User: How does a binder grip a site made largely of loops, where aromatic rings and exposed backbone lie beside clustered aspartates and arginines? The target is the MsrB domain of chloroplastic peptide methionine sulfoxide reductase B3 from japonica rice, and the design is a 74-residue minibinder.

Target: EEEWEAILSPEQFRILRLKGTEYPGTGEYDKLFAEGVYECAGCGTPLYKSSTKFNSGCGWPAFYEGFPGAIARTPDPDGRRIEITCAACGGHLGHVFKGEGFNTPTDERHCVNSISLKFIPA

Starting binder: GLKRIREKYYDLQNYAHIPHNMPSLEELYEMAKAMKKFYSEQEEQENEPPEKKRKETLKILDELIKLLEEELNQ

Structure prediction before any mutation:
Amino acid sequence: EEEWEAILSPEQFRILRLKGTEYPGTGEYDKLFAEGVYECAGCGTPLYKSSTKFNSGCGWPAFYEGFPGAIARTPDPDGRRIEITCAACGGHLGHVFKGEGFNTPTDERHCVNSISLKFIPA
Amino acid sequence: GLKRIREKYYDLQNYAHIPHNMPSLEELYEMAKAMKKFYSEQEEQENEPPEKKRKETLKILDELIKLLEEELNQ
């Protein structure tokens, strides 16, 4: 964690390593729908394609599917929600919600902090 | 009360990816106000479930803000 503290900005560290959350509607990528790939801001692993991003109205970037094997899922300690992290480095991304009735192929919402991501335009 | 505040925080977690551990009351108050502003400024939509979810979230936030103001205002 000390090595991450030296590499990450204070806000990136708070989100990726301390599992914080950005305020809704304030993230750089909240309303971005350009073509490209979203990488983990900590380690650079590709996490989401722009084609899986959708407008959930929740104030955070929403994706219905990540690249195969890129997203780790861990139940919160109370078993109510599922935390999603970068499988390569363990950086906190947010939570995935299932069965909400959005018109997407997976009916999942990966609700992810913008600061956890780095967008790479196509 | 703090117990009711914690209960509303848990309810809010069903709709948002807010932290598992509840932040300080001051931080939670600022977060709740920011969320209420965001959801209140969205255009009302006819489609469900997005509109139903927005309305439920606003309801929880109104109650949470009231409880927080009481607790912080002594």

Advisor: It has to combine nonpolar packing with hydrogen bonds. The binder's first helix meets target Arg80, the following loop reaches target Trp60, the second helix covers target Tyr23 and Pro24, and the third approaches target Phe102. All structures and binding effects here come from computation, not laboratory measurement. Each candidate is compared with the template, the best design so far.

User: Is binding preserved, improved or reduced with aspartate in place of Tyr15, alanine in place of His20 and lysine in place of Phe38?

Advisor: Preserved, by prediction, and the template stays. Originally, binder Tyr15 makes a backbone hydrogen bond to target Arg109, His20 rests against target Asp76 through Asp78, and Phe38 covers a target patch around Pro24 and Gly59. The candidate cannot be placed reliably, so contacts do not explain this tolerance.

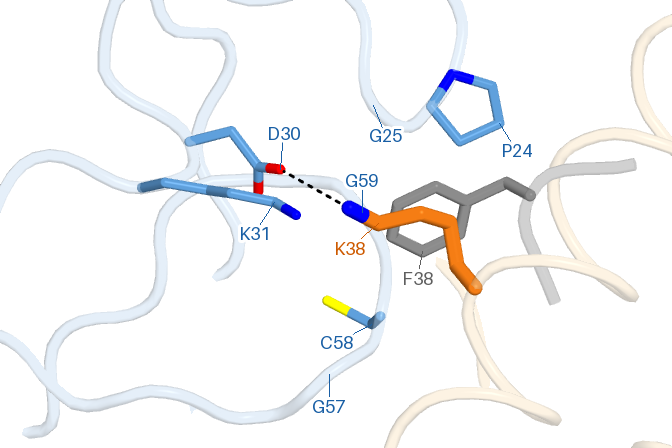
Lysine (orange) in place of Phe38 (gray), with target residues including Pro24, Gly25, Cys58 and Gly59 in blue. The close-ups each come from a single predicted structure, whose polar contacts are dashed; some don't hold up in repeat predictions, and the text doesn't count them.

User: Do tryptophan in place of Gln13, glutamine in place of Ile18 and aspartate in place of Phe38 make a better binder?

Advisor: No, a worse one is predicted. In the template, Gln13 hydrogen-bonds to target Arg80, and Ile18 makes a backbone bond to target Arg81. A carboxylate may suit the uncharged patch beneath binder Phe38 poorly, but the new arrangement is uncertain and no replacement is isolated.

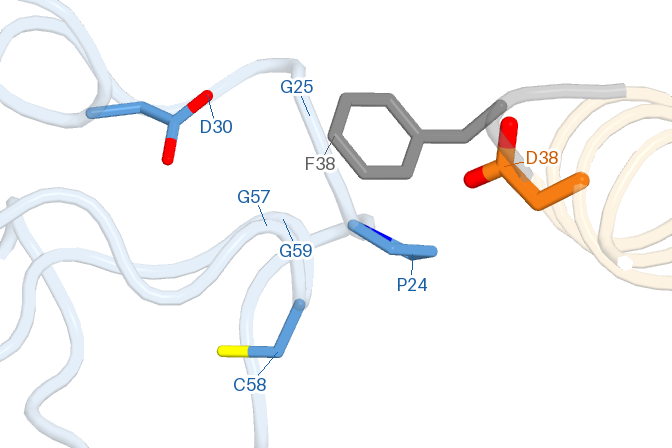
Aspartate in place of Phe38, with target Pro24, Gly25, Asp30 and Cys58.

User: How does binding shift, if at all, with phenylalanine in place of both Gln13 and Asn14, and proline in place of His17?

Advisor: It doesn't shift appreciably in the model, so nothing is kept. Both phenylalanines lie against target Arg80, trading hydrogen bonds for packing. Binder Pro17 retains the backbone bond to target Thr21 and contact with target Trp60 and Cys111, but lacks histidine's wider reach and its bond to target Asn113. Gains and losses may cancel.

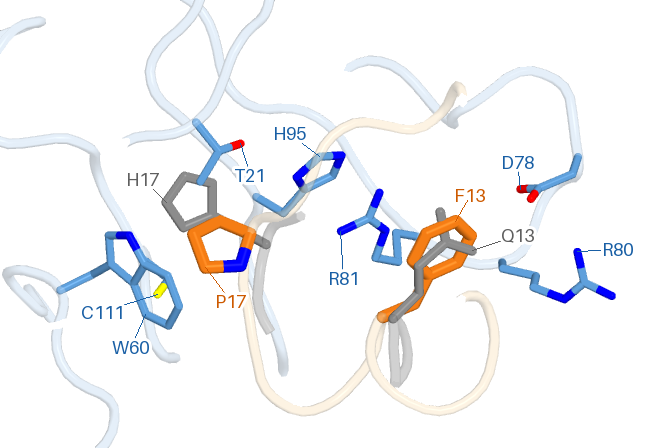
Proline in place of His17 and phenylalanine in place of Gln13, with target Trp60, Arg80, Arg81 and Cys111.

User: Is it gain, loss or neutral with leucine in place of Gln13, proline in place of His17 and glutamate in place of His20?

Advisor: Neutral, as computed, leaving the template unchanged. Binder Glu20 hydrogen-bonds to the backbone of target Asp78, but brings negative charge near that residue and target Asp76. Meanwhile, binder positions 10, 13 and 14 lose their hydrogen bonds to target Arg80.

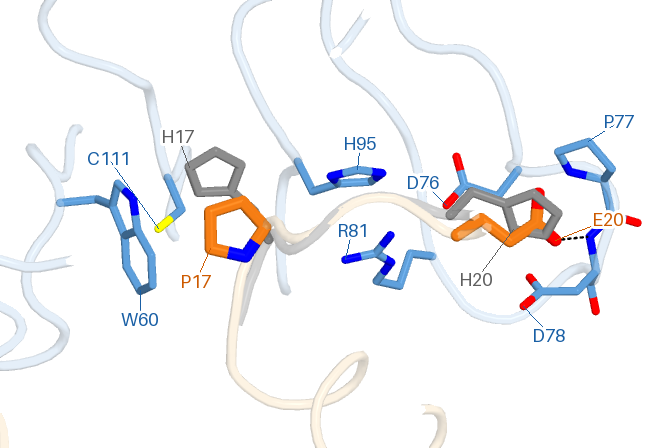
Proline in place of His17 and glutamate in place of His20, with target Trp60, Asp76, Pro77 and Asp78.

User: Would glutamate in place of Tyr15 and glycine in place of Tyr39 compromise the binder's hold?

Advisor: Unlikely; the predicted hold stays about the same, and neither is adopted. Glycine removes the side chain with which binder Tyr39 touches target Cys58 and bonds to its backbone. Without a dependable model of the complex, the lack of a penalty goes unexplained.

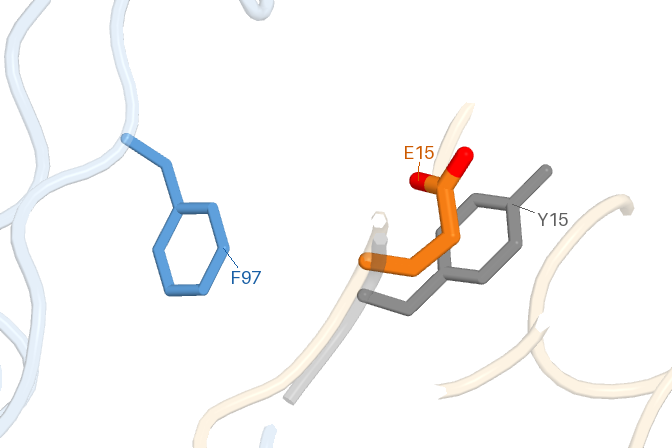
Glutamate in place of Tyr15, with target Phe97.

User: Say whether binding rises with glutamate in place of Tyr10, proline in place of His17 and glutamate in place of His20.

Advisor: It does in the prediction, and this candidate becomes the template. Binder Glu10 keeps tyrosine's packing and backbone bond with target Arg80. Binder Pro17 and Glu20 sit much as in the neutral candidate containing Leu13, but here the hydrogen bonds to target Arg80 survive. That suggests the difference lies in having Glu10, keeping Gln13, or both.

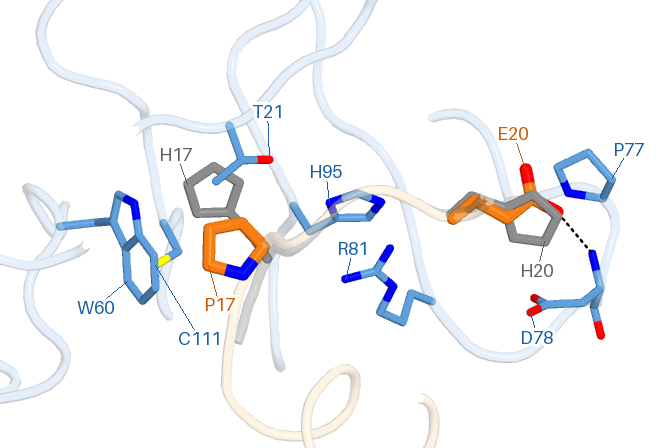
Proline in place of His17 and glutamate in place of His20, with target Thr21, Trp60, Pro77 and Asp78.

User: Is binding preserved, improved or reduced with arginine in place of Glu20, leucine in place of Gln42 and threonine in place of Glu46?

Advisor: Reduced, the model says. Arginine removes the like-charge pairing with target Asp76 and Asp78, and threonine gains contact with target Asn55 and Gly57, both seemingly helpful. Leucine, however, cannot make glutamine's hydrogen bond to the backbone of target Gly57, a loss that may outweigh them.

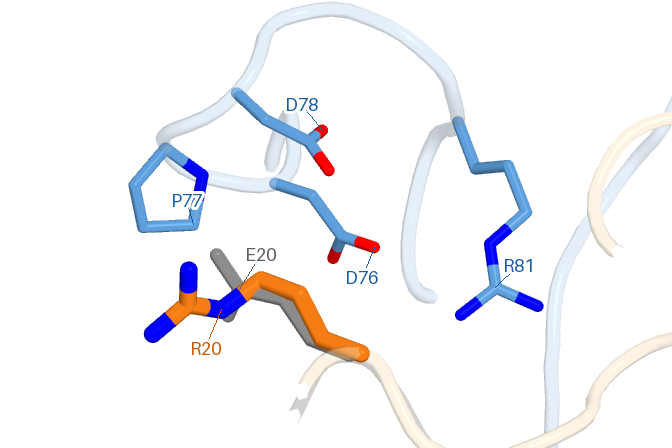
Arginine in place of Glu20, with target Asp76, Pro77, Asp78 and Arg81.

User: Do phenylalanine in place of Tyr15 and methionine in place of Pro50 make a better binder?

Advisor: Yes, a slightly better one by prediction, and both carry forward. Binder Phe15 keeps the backbone bond to target Arg109, which needs no hydroxyl. Where proline touches only target Phe102, the longer, flexible methionine also reaches target Asn55 and Ser56, plausibly supplying the small gain.

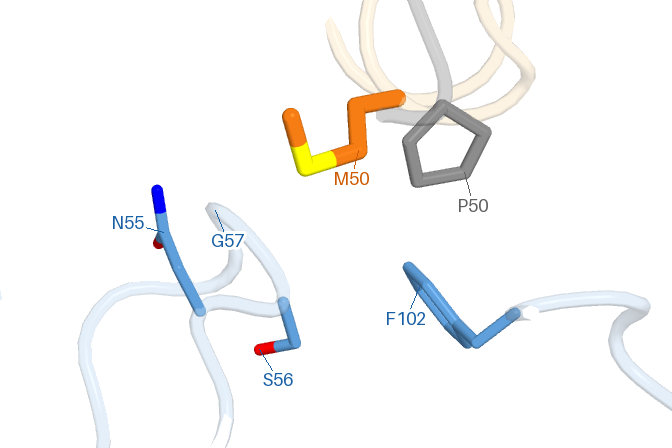
Methionine in place of Pro50, with target Asn55, Ser56, Gly57 and Phe102.

User: How does binding shift with tryptophan in place of Glu10 and phenylalanine in place of Pro17?

Advisor: Predicted binding shifts sharply downward. The template has Glu10 against target Arg80 and compact Pro17 against target Trp60 and Cys111. The bulkier rings may not fit, although the starting binder accommodates aromatics at both positions and this candidate's placement is unreliable.

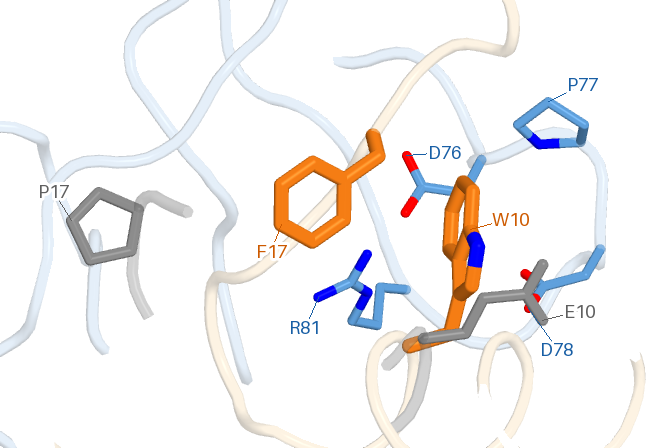
Phenylalanine in place of Pro17 and tryptophan in place of Glu10, with the old binder laid onto the new pose and target Asp76, Pro77, Asp78 and Arg81 drawn.

User: Label aspartate in place of Gln13 with serine in place of Met50 as gain, loss or neutral.

Advisor: A predicted loss. Binder Asp13 forms a salt bridge with target Arg80, and Ser50 bonds to the backbone of target Asn55 and Ser56. Methionine's packing disappears, however, including that against target Phe102. The new polar contacts may not repay that loss and the cost of shedding water.

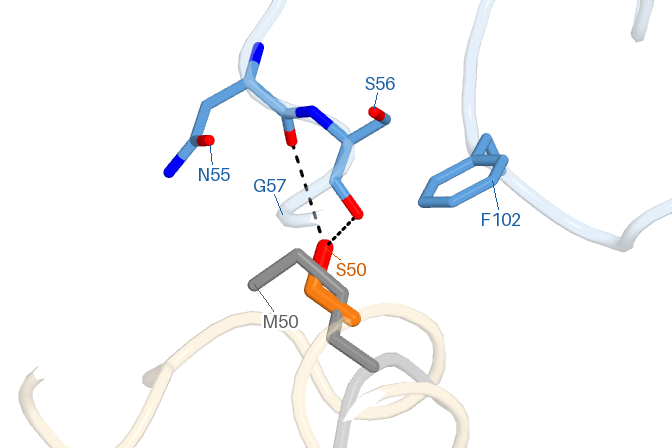
Serine in place of Met50, with target Asn55, Ser56, Gly57 and Phe102.

User: Would tryptophan in place of Glu10, tyrosine in place of Pro19 and threonine in place of Tyr39 compromise the hold?

Advisor: Yes, severely, according to the prediction. The template residues contact target Arg80, Thr21 and Cys58, respectively. Removing proline could loosen the binder's loop, and threonine may be too short to reach the cysteine, though glycine there is tolerated in an earlier candidate. No trustworthy arrangement emerges to settle the cause.

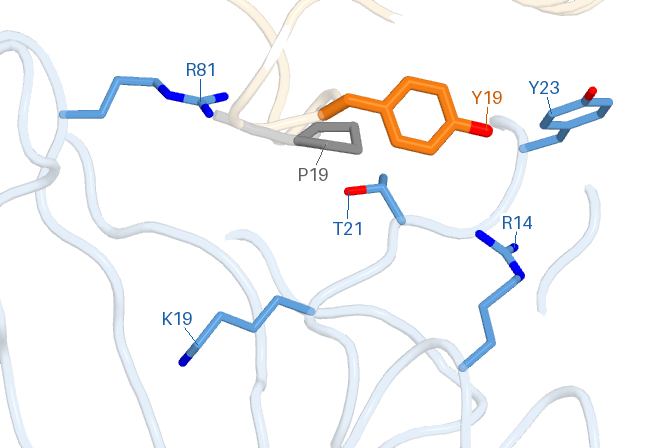
Tyrosine in place of Pro19, with target Lys19, Thr21 and Tyr23.

User: Say whether isoleucine in place of Pro49 and asparagine in place of Lys53 raise binding.

Advisor: They do, as modelled, and both enter the template. Binder Pro49 only grazes target Gly101, whereas isoleucine settles against target Gly101 and Phe102. Asparagine gives up lysine's salt bridge to target Glu100. Nonpolar packing may be worth more here than that charge pair, though the replacements are not separated.

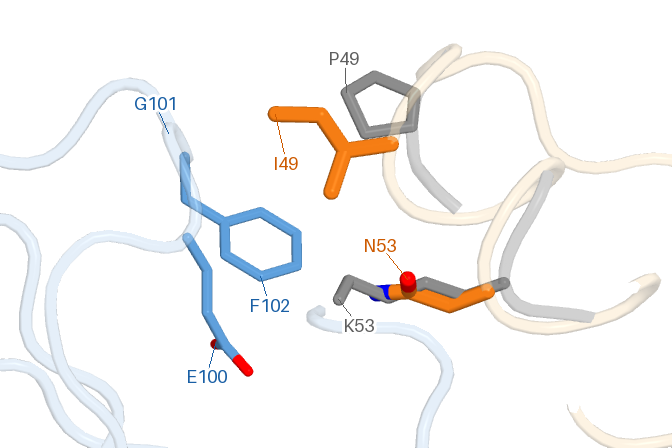
Isoleucine in place of Pro49 and asparagine in place of Lys53, with target Glu100, Gly101 and Phe102.

User: Is binding preserved, improved or reduced with phenylalanine in place of both Ala34 and Asn47, and histidine in place of Met50?

Advisor: Reduced, by prediction. Binder Phe34 extends alanine's contact with target Tyr23 to Pro24 and Thr26, but binder Phe47 finds no lasting partner. Histidine bonds to the backbone of target Asn55 and Ser56 while losing target Gly57, and binder Ile49 slips off target Gly101. As with serine, a polar side chain may substitute poorly for methionine.

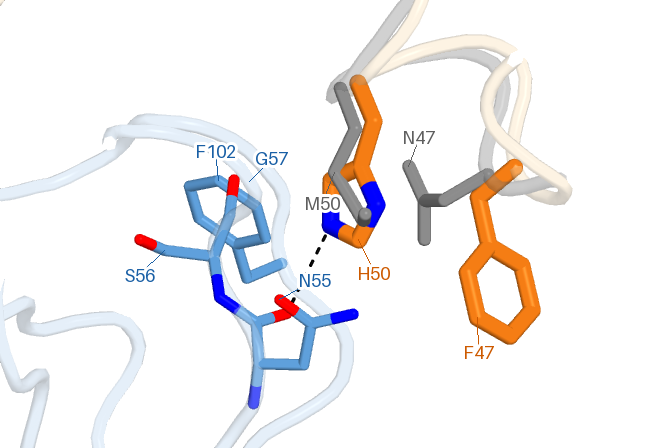
Histidine in place of Met50 and phenylalanine in place of Asn47, with target Asn55, Ser56, Gly57 and Phe102.

User: Do aspartate in place of Gln13 and threonine in place of Gln42 make a better binder?

Advisor: No, a far worse one is expected. Aspartate forms salt bridges with target Arg80 and Arg81 but sits near negatively charged target Asp78, and binder Glu10 loses its backbone bond to target Arg80. The shorter threonine loses the bond to target Gly57. Repulsion and missing hydrogen bonds could both contribute.

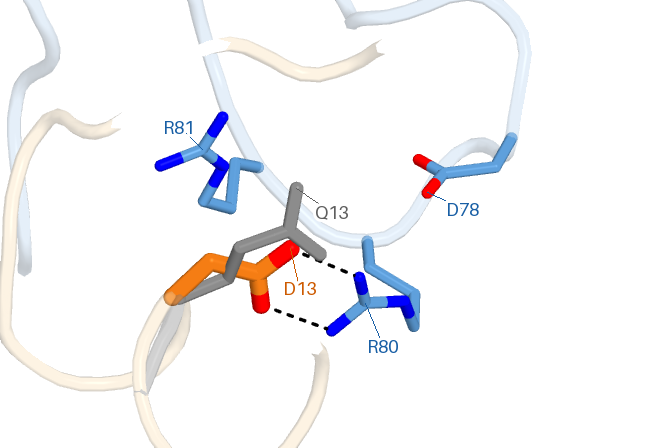
Aspartate in place of Gln13, with target Asp78, Arg80 and Arg81.

User: How does binding shift with tryptophan in place of both Gln13 and Pro19, and tyrosine in place of Asn14?

Advisor: It shifts steeply downward in the calculation. Large rings replace the amides that hydrogen-bond to target Arg80 and the proline resting on target Thr21. Since phenylalanines at binder positions 13 and 14 are tolerated earlier, suspicion falls on position 19 or tryptophan's greater bulk, but the complex is too uncertain to tell.

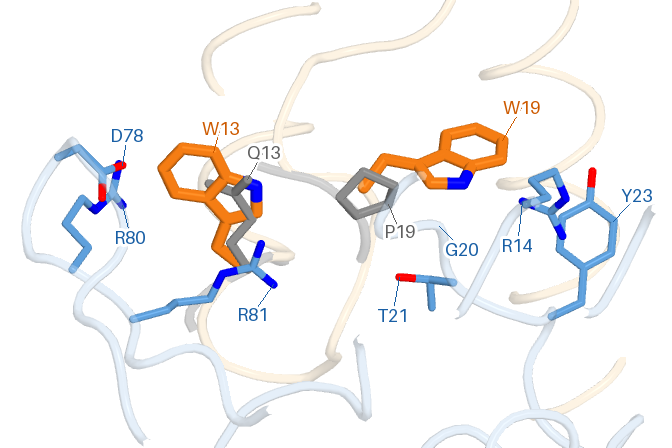
Tryptophan in place of Gln13 and Pro19, with target Thr21, Tyr23, Arg80 and Arg81.

User: Gain, loss or neutral: proline in place of Ala16, tyrosine in place of Phe38 and lysine in place of Gln42?

Advisor: A large predicted loss. Binder Ala16 touches target Trp60 and makes a backbone bond to target Arg81, which proline's constrained backbone might disturb. The other replacements could upset packing at target Pro24 and the bond to target Gly57. The model finds no convincing placement, so these remain guesses.

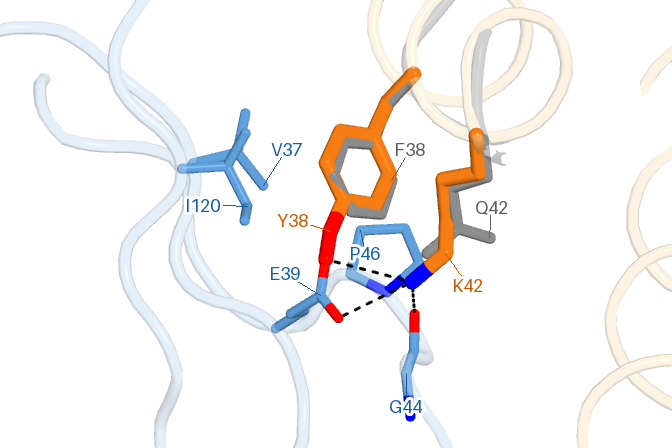
Tyrosine in place of Phe38 and lysine in place of Gln42, with the old binder laid onto the new pose and target Val37, Glu39, Pro46 and Ile120 drawn.

User: Which design is best overall?

Advisor: The template that gains Ile49 and Asn53, which also carries Glu10, Phe15, Pro17, Glu20 and Met50. Its predicted binding is far better than the starting design's, with moderate confidence in the interface.

Final binder: GLKRIREKYEDLQNFAPIPENMPSLEELYEMAKAMKKFYSEQEEQENEIMEKNRKETLKILDELIKLLEEELNQ

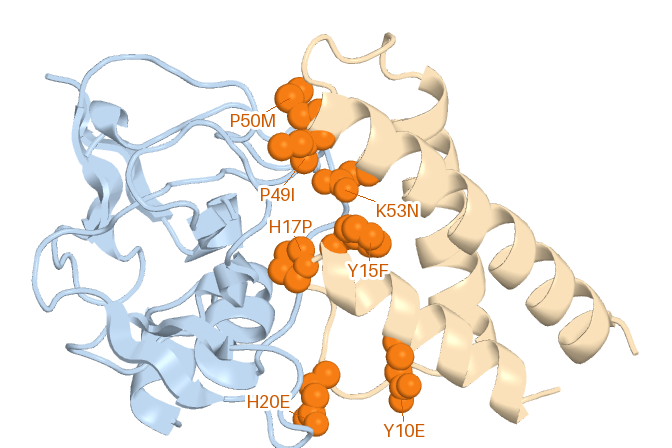
The final complex, with the target pale blue, the binder pale orange and side chains that differ from the start as orange spheres.

User: What does this target want from a binder?

Advisor: The predictions favor polar residues around target Arg80, namely binder Glu10, Gln13 and Asn14. Binder positions 15 to 18 supply backbone hydrogen bonds, with compact Ala16 and Pro17 against target Trp60, followed by Pro19 on target Thr21. Binder Glu20 is acceptable despite nearby acids.

Along the second helix, the favored design lays Met31, Ala34, Met35, Phe38 and Tyr39 over the target surface around Tyr23, Pro24 and Cys58, though neither ring appears indispensable. Beyond it, the predictions favor Gln42, whose amide reaches the backbone of target Gly57, and nonpolar Ile49 and Met50 against target Phe102.

They disfavor candidates with tryptophan at binder position 10 or 13, aspartate at 13, phenylalanine at 17, large aromatics at 19, polar residues at 50, or the tested replacements of Ala16 and Gln42. Because replacements always come in groups, each preference is an inference, but added salt bridges do not reliably improve predicted binding when packing or backbone bonds are given up.